# Side-chain replacements in a minibinder against an Asgard B12-binding domain protein

A helical tryptophan is the most distinctive residue of the site studied on this target, a B12-binding domain-containing protein from the Asgard group. Lysine and asparagine follow it along its helix, and a neighboring helix contributes leucines and small polar residues. All structures and binding outcomes were computed, and none was measured.

Target sequence: MLIGTVGGDVHDIGKSLVISLLQGQGYEILDLGSDVPPEEFLGKAKEFDPNIIGISGLMTMSISKMQETVNLLRTENVSSRIIVGGEILSKASCEMIGADDYAKDGWEGVKKINALIKNQRIGVD

Starting binder, 66 residues: SKEELLRRLREAYERARERGMDSDEFVEAALSMARSVLENPDPEDEELAMEVFGGVLAAIRRRLAQ

Predicted structure:
């Protein structure tokens, strides 16, 4: 799994906790850090071919950066499932961004990431 | 049991308060997440909830040991 915080956000304490919990479950996590531009998400996605890409943001302006990032990944045909994270998200903003799912808090994020991984293992015929 | 998990959460909060760390950003986020896990109504997620709760408490303890 590849995860990072979009530009304009310099602190994401919730992301660090979620990563620690997922690593404790045995998942391989590549954390890009904070202030991650769309091009870095794309470059690392092509290098590591992750099953899931997590994009987090804490501020309202993060929505436009999430959208920019997702648009680049879709244009470049990255096949990864994309989950966006942040308290500012809604179903409507997730659809506008073009992500596969969203989570408003860390617990929801952990649940949805686990569900995506299980569905990939179960749903692959 | 849920009562045991609530007791452990309260103990974690009390330790954080004793250390003056109840407003530490990481500890606050961890306690908030632990509370969210305990309030999870979905029985299909119960095994994951227990795992996550244990992980959150471990993270709090590690943070407080510093």
């Amino acid at each position: 799994m590849l995860i990072g915080t979009v530009g304009g956000d310099v602190h994401d304490i919730g992301k660090s906790l979620v990563i620690s919990l997922l690593q404790g479950q045995g998942y391989e996590i590549l954390d890009l850090g904070s202030d991650v531009p769309p091009e870095e998400f794309l470059g690392k996605a092509k290098e590591f071919d992750p099953n899931i890409i997590g994009i987090s943001g804490l501020m309202t302006m993060s929505i436009s950066k999430m959208q920019e990032t997702v648009n680049l990944l879709r244009t470049e045909n990255v096949s990864s499932r994309i989950i966006v994270g942040g308290e500012i998200l809604s179903k409507a903003s997730c659809e506008m961004i073009g992500a596969d799912d969203y989570a408003k808090d860390g617990w929801e994020g952990v649940k949805k990431i686990n569900a995506l991984i299980k569905n990939q293992r179960i749903g692959v015929d | 049991s849920k009562e045991e998990l609530l007791r452990r959460l309260r103990e974690a909060y009390e330790r954080a308060r004793e250390r003056g760390m109840d407003s530490d950003e990481f500890v606050e986020a961890a306690l908030s997440m632990a509370r969210s896990v305990l309030e999870n109504p979905d029985p299909e997620d119960e095994e994951l909830a227990m795992e996550v709760f244990g992980g959150v408490l471990a993270a709090i303890r590690r943070r407080l040991a510093q």

Binder helices 2 and 3 faced the site. Each candidate was built on the running best and compared with it, and its replacements were kept only if it took over that role. Replaced residues always belong to the binder.

## Glu30, Phe37, Glu45 and Asp48

Helix 2 received glutamate in place of Ala30, which grazed target Leu17, and phenylalanine in place of Val37, which lay against target Trp107. Helix 3 received glutamate in place of Asp45, salt-bridged to target Lys111, and aspartate in place of Leu48, which contacted target Trp107, Lys111 and Asn114.

The calculation strongly disfavored this candidate and gave no reliable pose. Carboxylates at 30 and 48 may have been costly to shield from water.

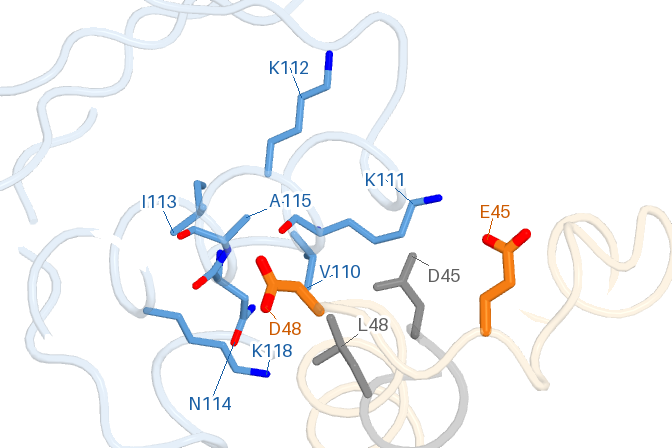
Asp48 and Glu45 overlaid on the earlier pose near target Lys111 and Asn114, with old side chains gray, new ones orange and target residues blue. These views use one predicted model apiece and draw its polar contacts as dashes; some don't hold up in repeat predictions, and the text doesn't count them.

## Glu33, Glu36, Trp48 and Phe52

This candidate had glutamate in place of both Met33, which spanned target Leu17, Leu21, Gly106 and Trp107, and the noncontacting Ser36. It also had tryptophan in place of Leu48 and phenylalanine in place of Val52, both neighbors of target Trp107.

Predicted binding was greatly reduced. The binder could not be placed with confidence, plausibly because charge and bulky rings had entered a closely fitted nonpolar patch.

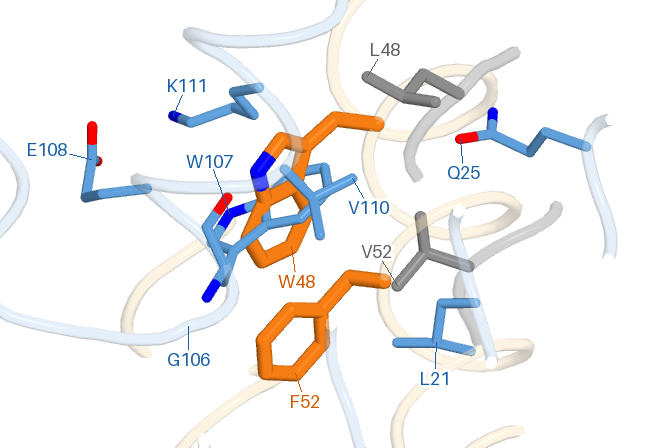
Trp48 and Phe52 overlaid on the earlier pose near target Leu21 and Trp107.

## Arg36 and Glu42

Arginine was put in place of Ser36 on helix 2, and glutamate in place of loop residue Asp42. Neither original held a lasting target contact.

Predicted binding improved, making this the running best. Arg36 formed a salt bridge with target Asp105 and leaned against Trp107, while Glu42 stayed clear. Arginine's long chain and positive tip suit an aromatic ring beside an acid, so it was the likelier contributor.

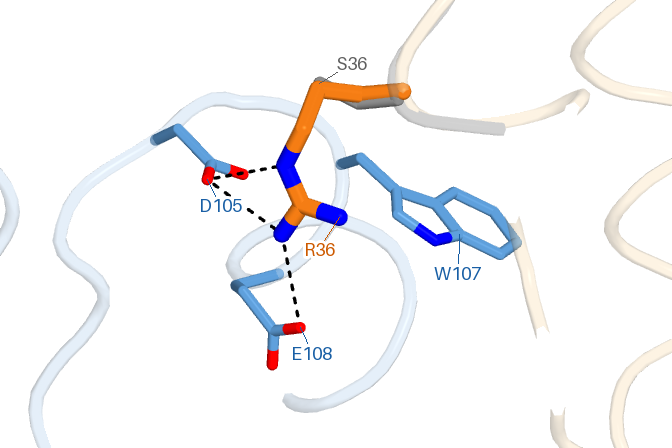
Arginine in place of Ser36, with target Asp105 and Trp107.

## Leu22, Ala56 and Met59

Leucine went in place of loop residue Asp22, and helix 3 took alanine in place of Val56 and methionine in place of Ala59. Only Val56 had engaged the target, at Leu21.

The calculation strongly favored the set, which became the running best. Met59 lay across target Ser20, Gln23 and Gly24, Ala56 brushed Leu21 and Gly24, and Leu22 remained outside the interface. Binder Asp45 gained a hydrogen bond to target Trp107, and binder Val52 reached target Val110. The smaller residue at 56 may have let the helix settle while methionine covered the surface exposed by the target's glycine.

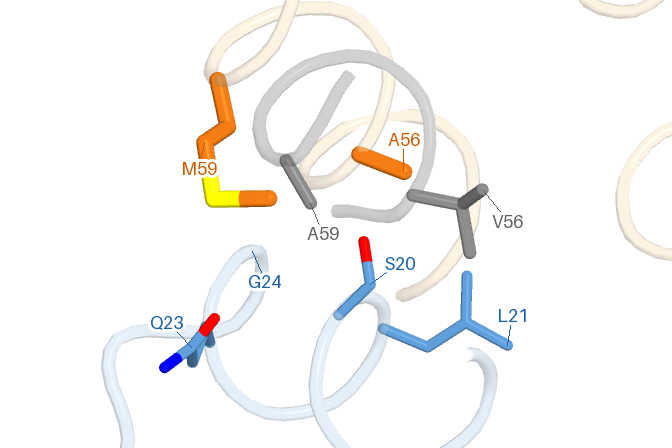
Met59 and Ala56 near target Ser20, Leu21, Gln23 and Gly24, with the old binder overlaid on the new pose.

## Val45, Val48 and Glu52

Valine was used in place of both Asp45 and Leu48, which contacted target Trp107 and Lys111. Glutamate went in place of Val52, which sat among target Leu21, Gln25, Trp107 and Val110.

Predicted binding fell sharply, and no dependable pose emerged. Removing the polar bonds of Asp45 and burying a charge at 52 were both plausible causes.

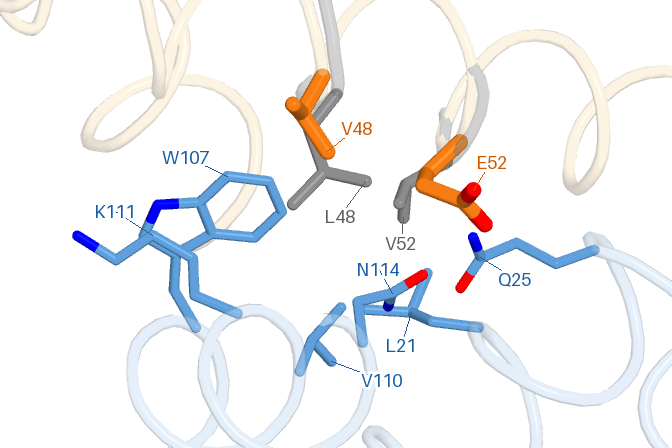
Glu52 and Val48 overlaid on the earlier pose near target Leu21, Trp107 and Val110.

## Leu33, Trp36 and Leu56

The replacements were leucine in place of the broadly contacting Met33, tryptophan in place of Arg36, the partner of target Asp105, and leucine in place of Ala56, near target Leu21.

This combination was heavily disfavored by the calculation. Leu33 only skimmed target Leu21 and Trp107, Trp36 met Trp107 without a salt bridge, and Leu56 touched Ser20. Branched leucine apparently lacked methionine's reach at 33.

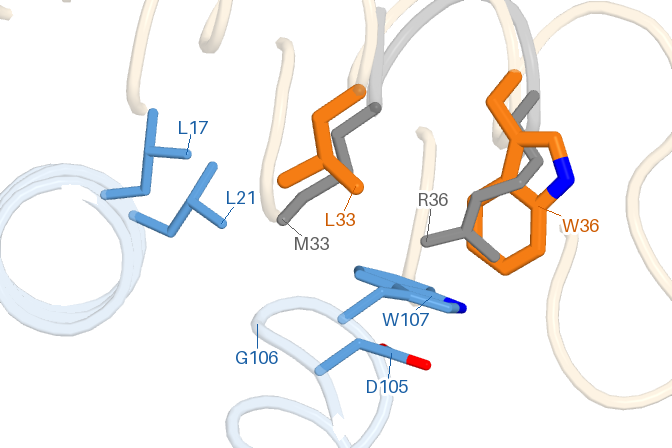
Leu33 and Trp36 with target Leu17, Leu21, Asp105 and Trp107.

## Glu15 and Gln63

Glutamate stood in place of Arg15 on helix 1, and glutamine in place of Arg63 on helix 3, both outside the interface.

Predicted binding was essentially unchanged, and the running best was retained. Neither new residue engaged the target.

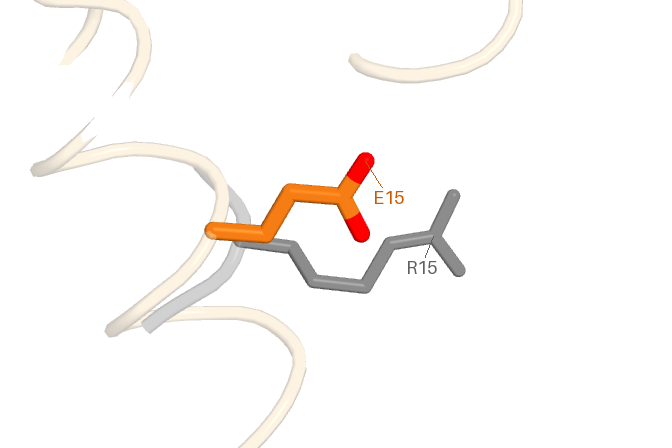
Glutamate in place of Arg15, with no target residue close enough to draw.

## Tyr26 and Phe48

Tyrosine was introduced in place of Phe26, which rested on target Ser16, Leu17 and Ser20, and phenylalanine in place of Leu48, beside target Trp107.

The calculation disfavored the pair. Tyr26 lost target Ser20. Phe48 added target Val110, but binder Asp45 lost its hydrogen bond and its close packing against target Trp107 and Lys111, suggesting that the ring displaced its neighbor.

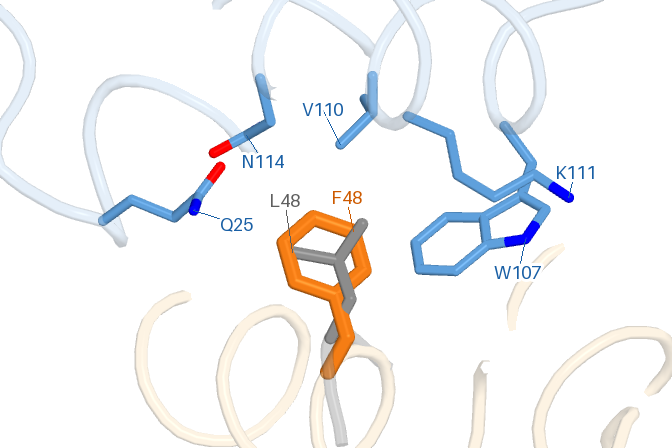
Phenylalanine in place of Leu48, with target Trp107, Val110, Lys111 and Asn114.

## Trp25, Met29, Met36 and Ser49

Near target Ile13, helix 2 took tryptophan in place of Glu25 and methionine in place of Ala29. Methionine also went in place of the salt-bridging Arg36, and serine in place of Ala49, which adjoined target Trp107.

A reduction in predicted binding followed. Trp25 and Ser49 kept the earlier contacts, and Met29 pressed more fully on target Ile13 and Leu17. Met36 could not pair with target Asp105, which may have outweighed that gain.

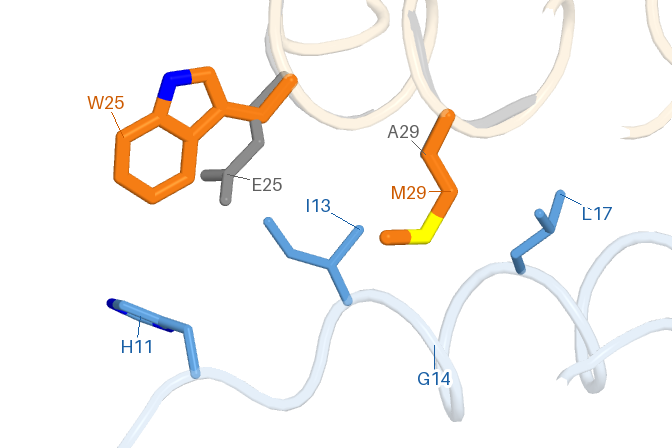
Met29 and Trp25 with target His11, Ile13 and Leu17.

## Asp36, Ala55, Ser56 and Ala59

Aspartate went in place of Arg36, the partner of target Asp105. Around target Gly24, the candidate had alanine in place of both Gly55 and Met59, and serine in place of Ala56.

Predicted binding declined. Asp36 made no lasting contact, and the small helix 3 residues touched the target only lightly. Losing both the salt bridge and methionine's coverage was a likely explanation.

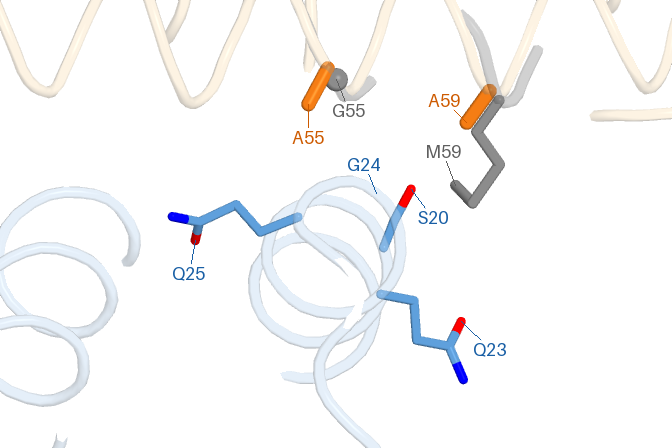
Ala59 and Ala55 with target Ser20, Gln23, Gly24 and Gln25.

## Glu26, Leu37 and Ile52

This candidate carried glutamate in place of Phe26, which covered target Leu17, with leucine in place of Val37 and isoleucine in place of Val52, both against target Trp107.

It was disfavored by the calculation. Leu37 and Ile52 preserved their predecessors' contacts, and binder Glu51 gained a salt bridge to target Lys118. Glu26, however, left target Ser16, Leu17 and Ser20 for His11, probably sacrificing useful nonpolar cover.

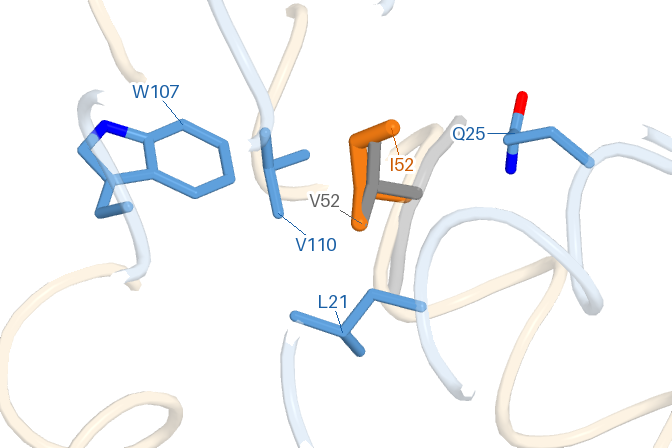
Isoleucine in place of Val52, with target Leu21, Gln25, Trp107 and Val110.

## Arg25, Phe33, Phe48 and Lys51

Arginine went in place of Glu25, beside target Ile13, and phenylalanine in place of both Met33 and Leu48, flanking target Trp107. Lysine went in place of Glu51, which hydrogen-bonded to target Gln25.

Predicted binding dropped steeply. Arg25 and both rings kept the old contacts, but binder Phe53 lost target Trp107, and Lys51 lay close to target Lys118. Crowding and charge repulsion may both have contributed.

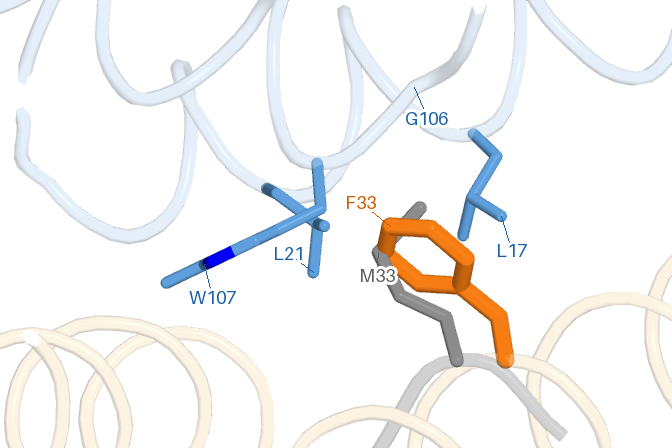
Phenylalanine in place of Met33, with target Leu17, Leu21, Gly106 and Trp107.

## Ile26, Arg30 and Leu52

Near target Leu17, isoleucine was put in place of Phe26 and arginine in place of Ala30. Leucine went in place of Val52, which lay between target Leu21 and Trp107.

The calculation weighed heavily against this candidate. Arg30 hydrogen-bonded to target Ser16, but Ile26 shifted to His11 and Leu52 lost Leu21 and Val110. The larger residues at 30 and 52 may have wedged the surfaces apart.

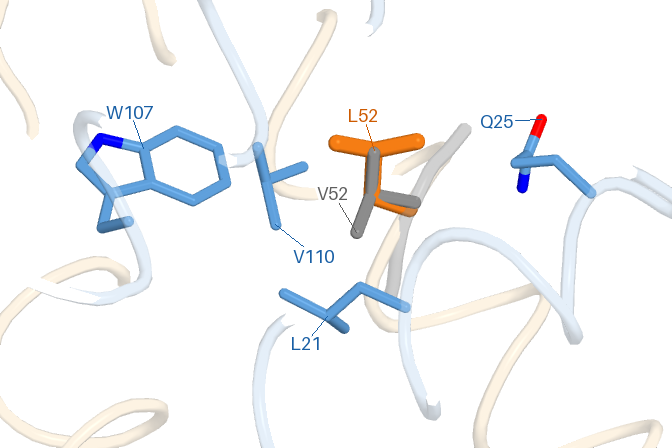
Leucine in place of Val52, with target Leu21, Gln25, Trp107 and Val110.

## Arg2, Pro3, Glu8 and Arg18

Helix 1 received arginine in place of both Lys2 and Glu18, proline in place of Glu3, and glutamate in place of Arg8. None of these had engaged the target.

The calculation favored this candidate, and it became the running best. The new residues also stayed off the interface, so contacts did not explain the gain.

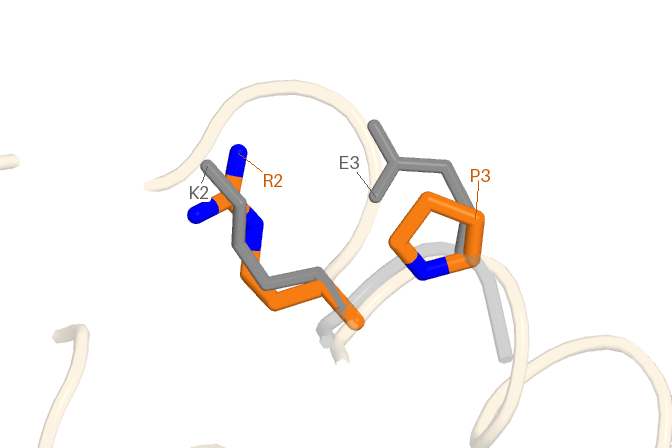
Arg2 and Pro3, with no target residue close enough to draw.

## Pro25, Gly30, Lys49 and Ile51

Helix 2 took proline in place of Glu25 and glycine in place of Ala30, near target Ile13 and Leu17 respectively. Helix 3 took lysine in place of Ala49, against target Trp107, and isoleucine in place of Glu51, bonded to target Gln25.

Predicted binding was much reduced, leaving the pose uncertain. Proline and glycine can destabilize helices, and lysine may not have fitted at 49.

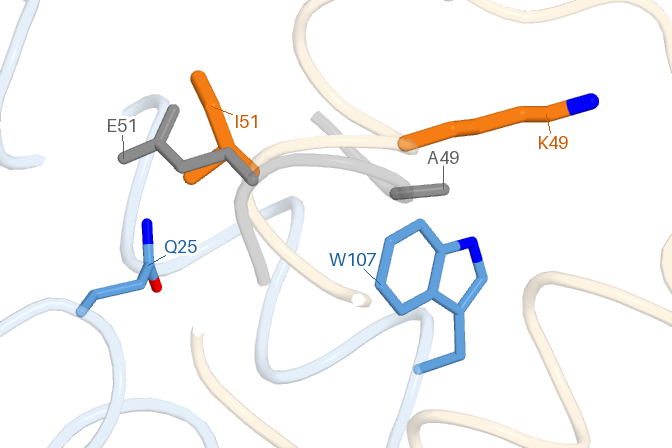
Ile51 and Lys49 overlaid on the earlier pose near target Gln25 and Trp107.

## Leu45, Phe49 and Leu51

Leucine went in place of both Asp45 and Glu51, hydrogen-bonded to target Trp107 and Gln25 respectively, and phenylalanine in place of Ala49, beside that tryptophan.

The result was a large reduction in predicted binding. Leu45 retained only target Lys111, while Phe49 and Leu51 made glancing contacts. Nonpolar bulk apparently could not compensate for the lost polar bonds.

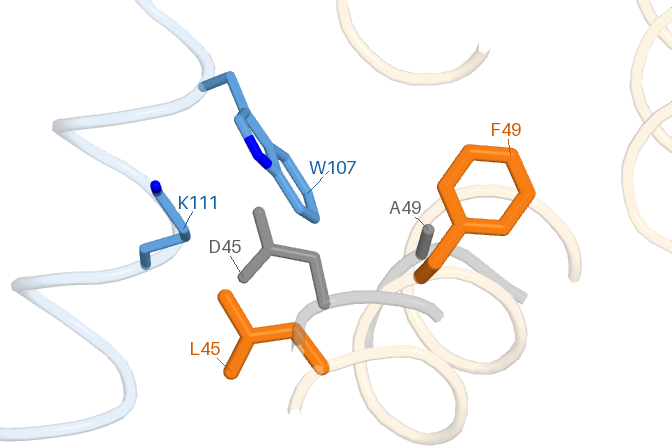
Leu45 and Phe49 with target Trp107 and Lys111.

## Ala26, Arg45 and Gln49

The candidate had alanine in place of Phe26, over target Leu17, arginine in place of Asp45, paired with target Lys111, and glutamine in place of Ala49, against target Trp107.

It was strongly disfavored by the calculation, which found no trustworthy pose. Arg45 would be expected to repel target Lys111, and Ala26 to leave Leu17 less covered.

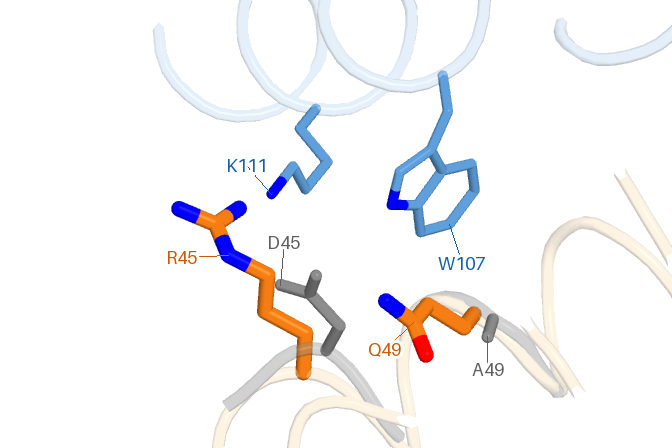
Arg45 and Gln49 overlaid on the earlier pose near target Trp107 and Lys111.

## Asp42, Arg52 and Ala55

Aspartate returned in place of the noncontacting Glu42. Arginine went in place of Val52, against target Leu21 and Trp107, and alanine in place of Gly55, near target Gly24.

Predicted binding suffered badly. Asp42 stayed clear and Ala55 met target Gly24, but Arg52 lost Leu21 and Trp107, and binder residues 26, 33 and 45 also shed contacts. A long, charged chain at 52 probably disturbed the overall fit.

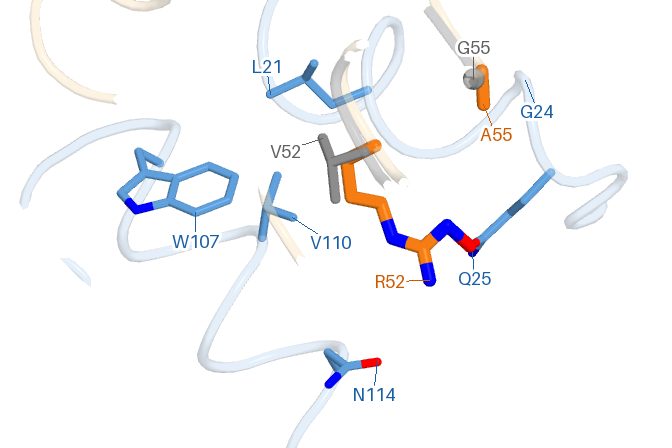
Arg52 and Ala55 with target Leu21, Gly24, Gln25 and Trp107.

## Phe25, Ile45, Leu56 and Thr59

Phenylalanine went in place of Glu25, beside target Ile13, and isoleucine in place of Asp45, bonded to target Trp107 and Lys111. Near target Gly24, leucine went in place of Ala56 and threonine in place of Met59.

The calculation disfavored the set by a wide margin. Phe25 left the interface, Ile45 kept its neighbors without polar bonds, Leu56 touched target Ser20, and Thr59 only brushed Gly24. The lost bonds and reduced coverage probably both mattered.

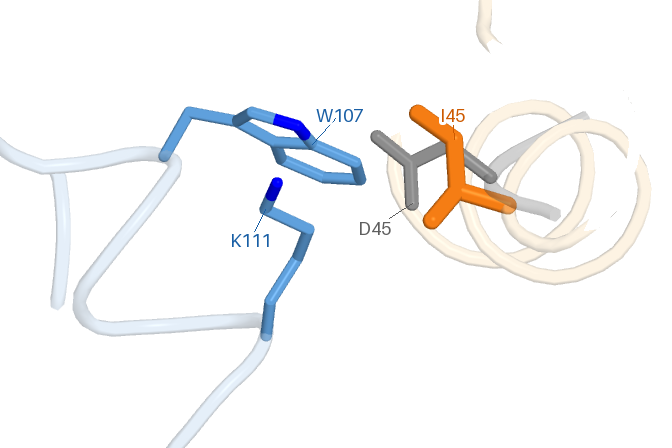
Isoleucine in place of Asp45, with target Trp107 and Lys111.

## The final design and what the target wants

The best design overall combined Arg36 and Glu42; Leu22, Ala56 and Met59; and Arg2, Pro3, Glu8 and Arg18. Its predicted binding was far better than that of the start, and its interface was modelled with confidence.

Final binder: SRPELLRELREAYERARRRGMLSDEFVEAALSMARRVLENPEPEDEELAMEVFGGALAMIRRRLAQ

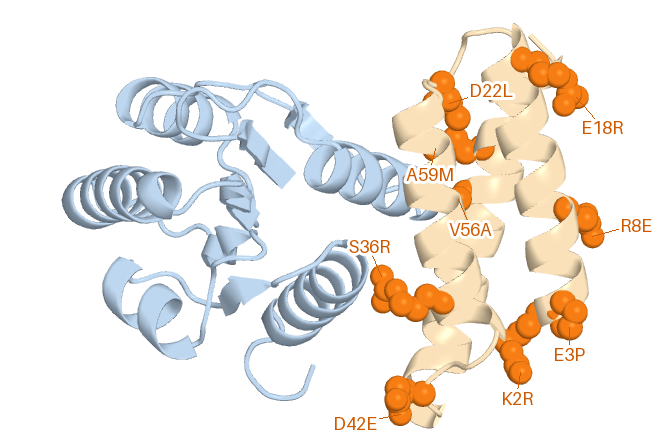
The final complex, with the target pale blue, the binder pale orange and side chains differing from the start as orange spheres.

Because replacements came in groups, preferences at individual positions remained inferences. The predictions favored a snug nonpolar surface against target Trp107 and Leu21, built from flexible Met33, compact Val37, Ala49 and Val52, and Leu48 and Phe53. Along the target's other helix, they favored binder Phe26 over target Leu17, and a small residue at 56 with a long methionine at 59 near target Gly24.

At the rim, the favored polar residues were binder Asp45 for target Trp107 and Lys111, and binder Glu51 for target Gln25. Arginine was preferred at 36, although its salt bridge to target Asp105 was not among the final model's listed contacts. The predictions argued against charge or extra bulk at 30, 33, 48, 49 and 52, against nonpolar residues at 45 and 51, and against positive charge facing target Lys111 or Lys118.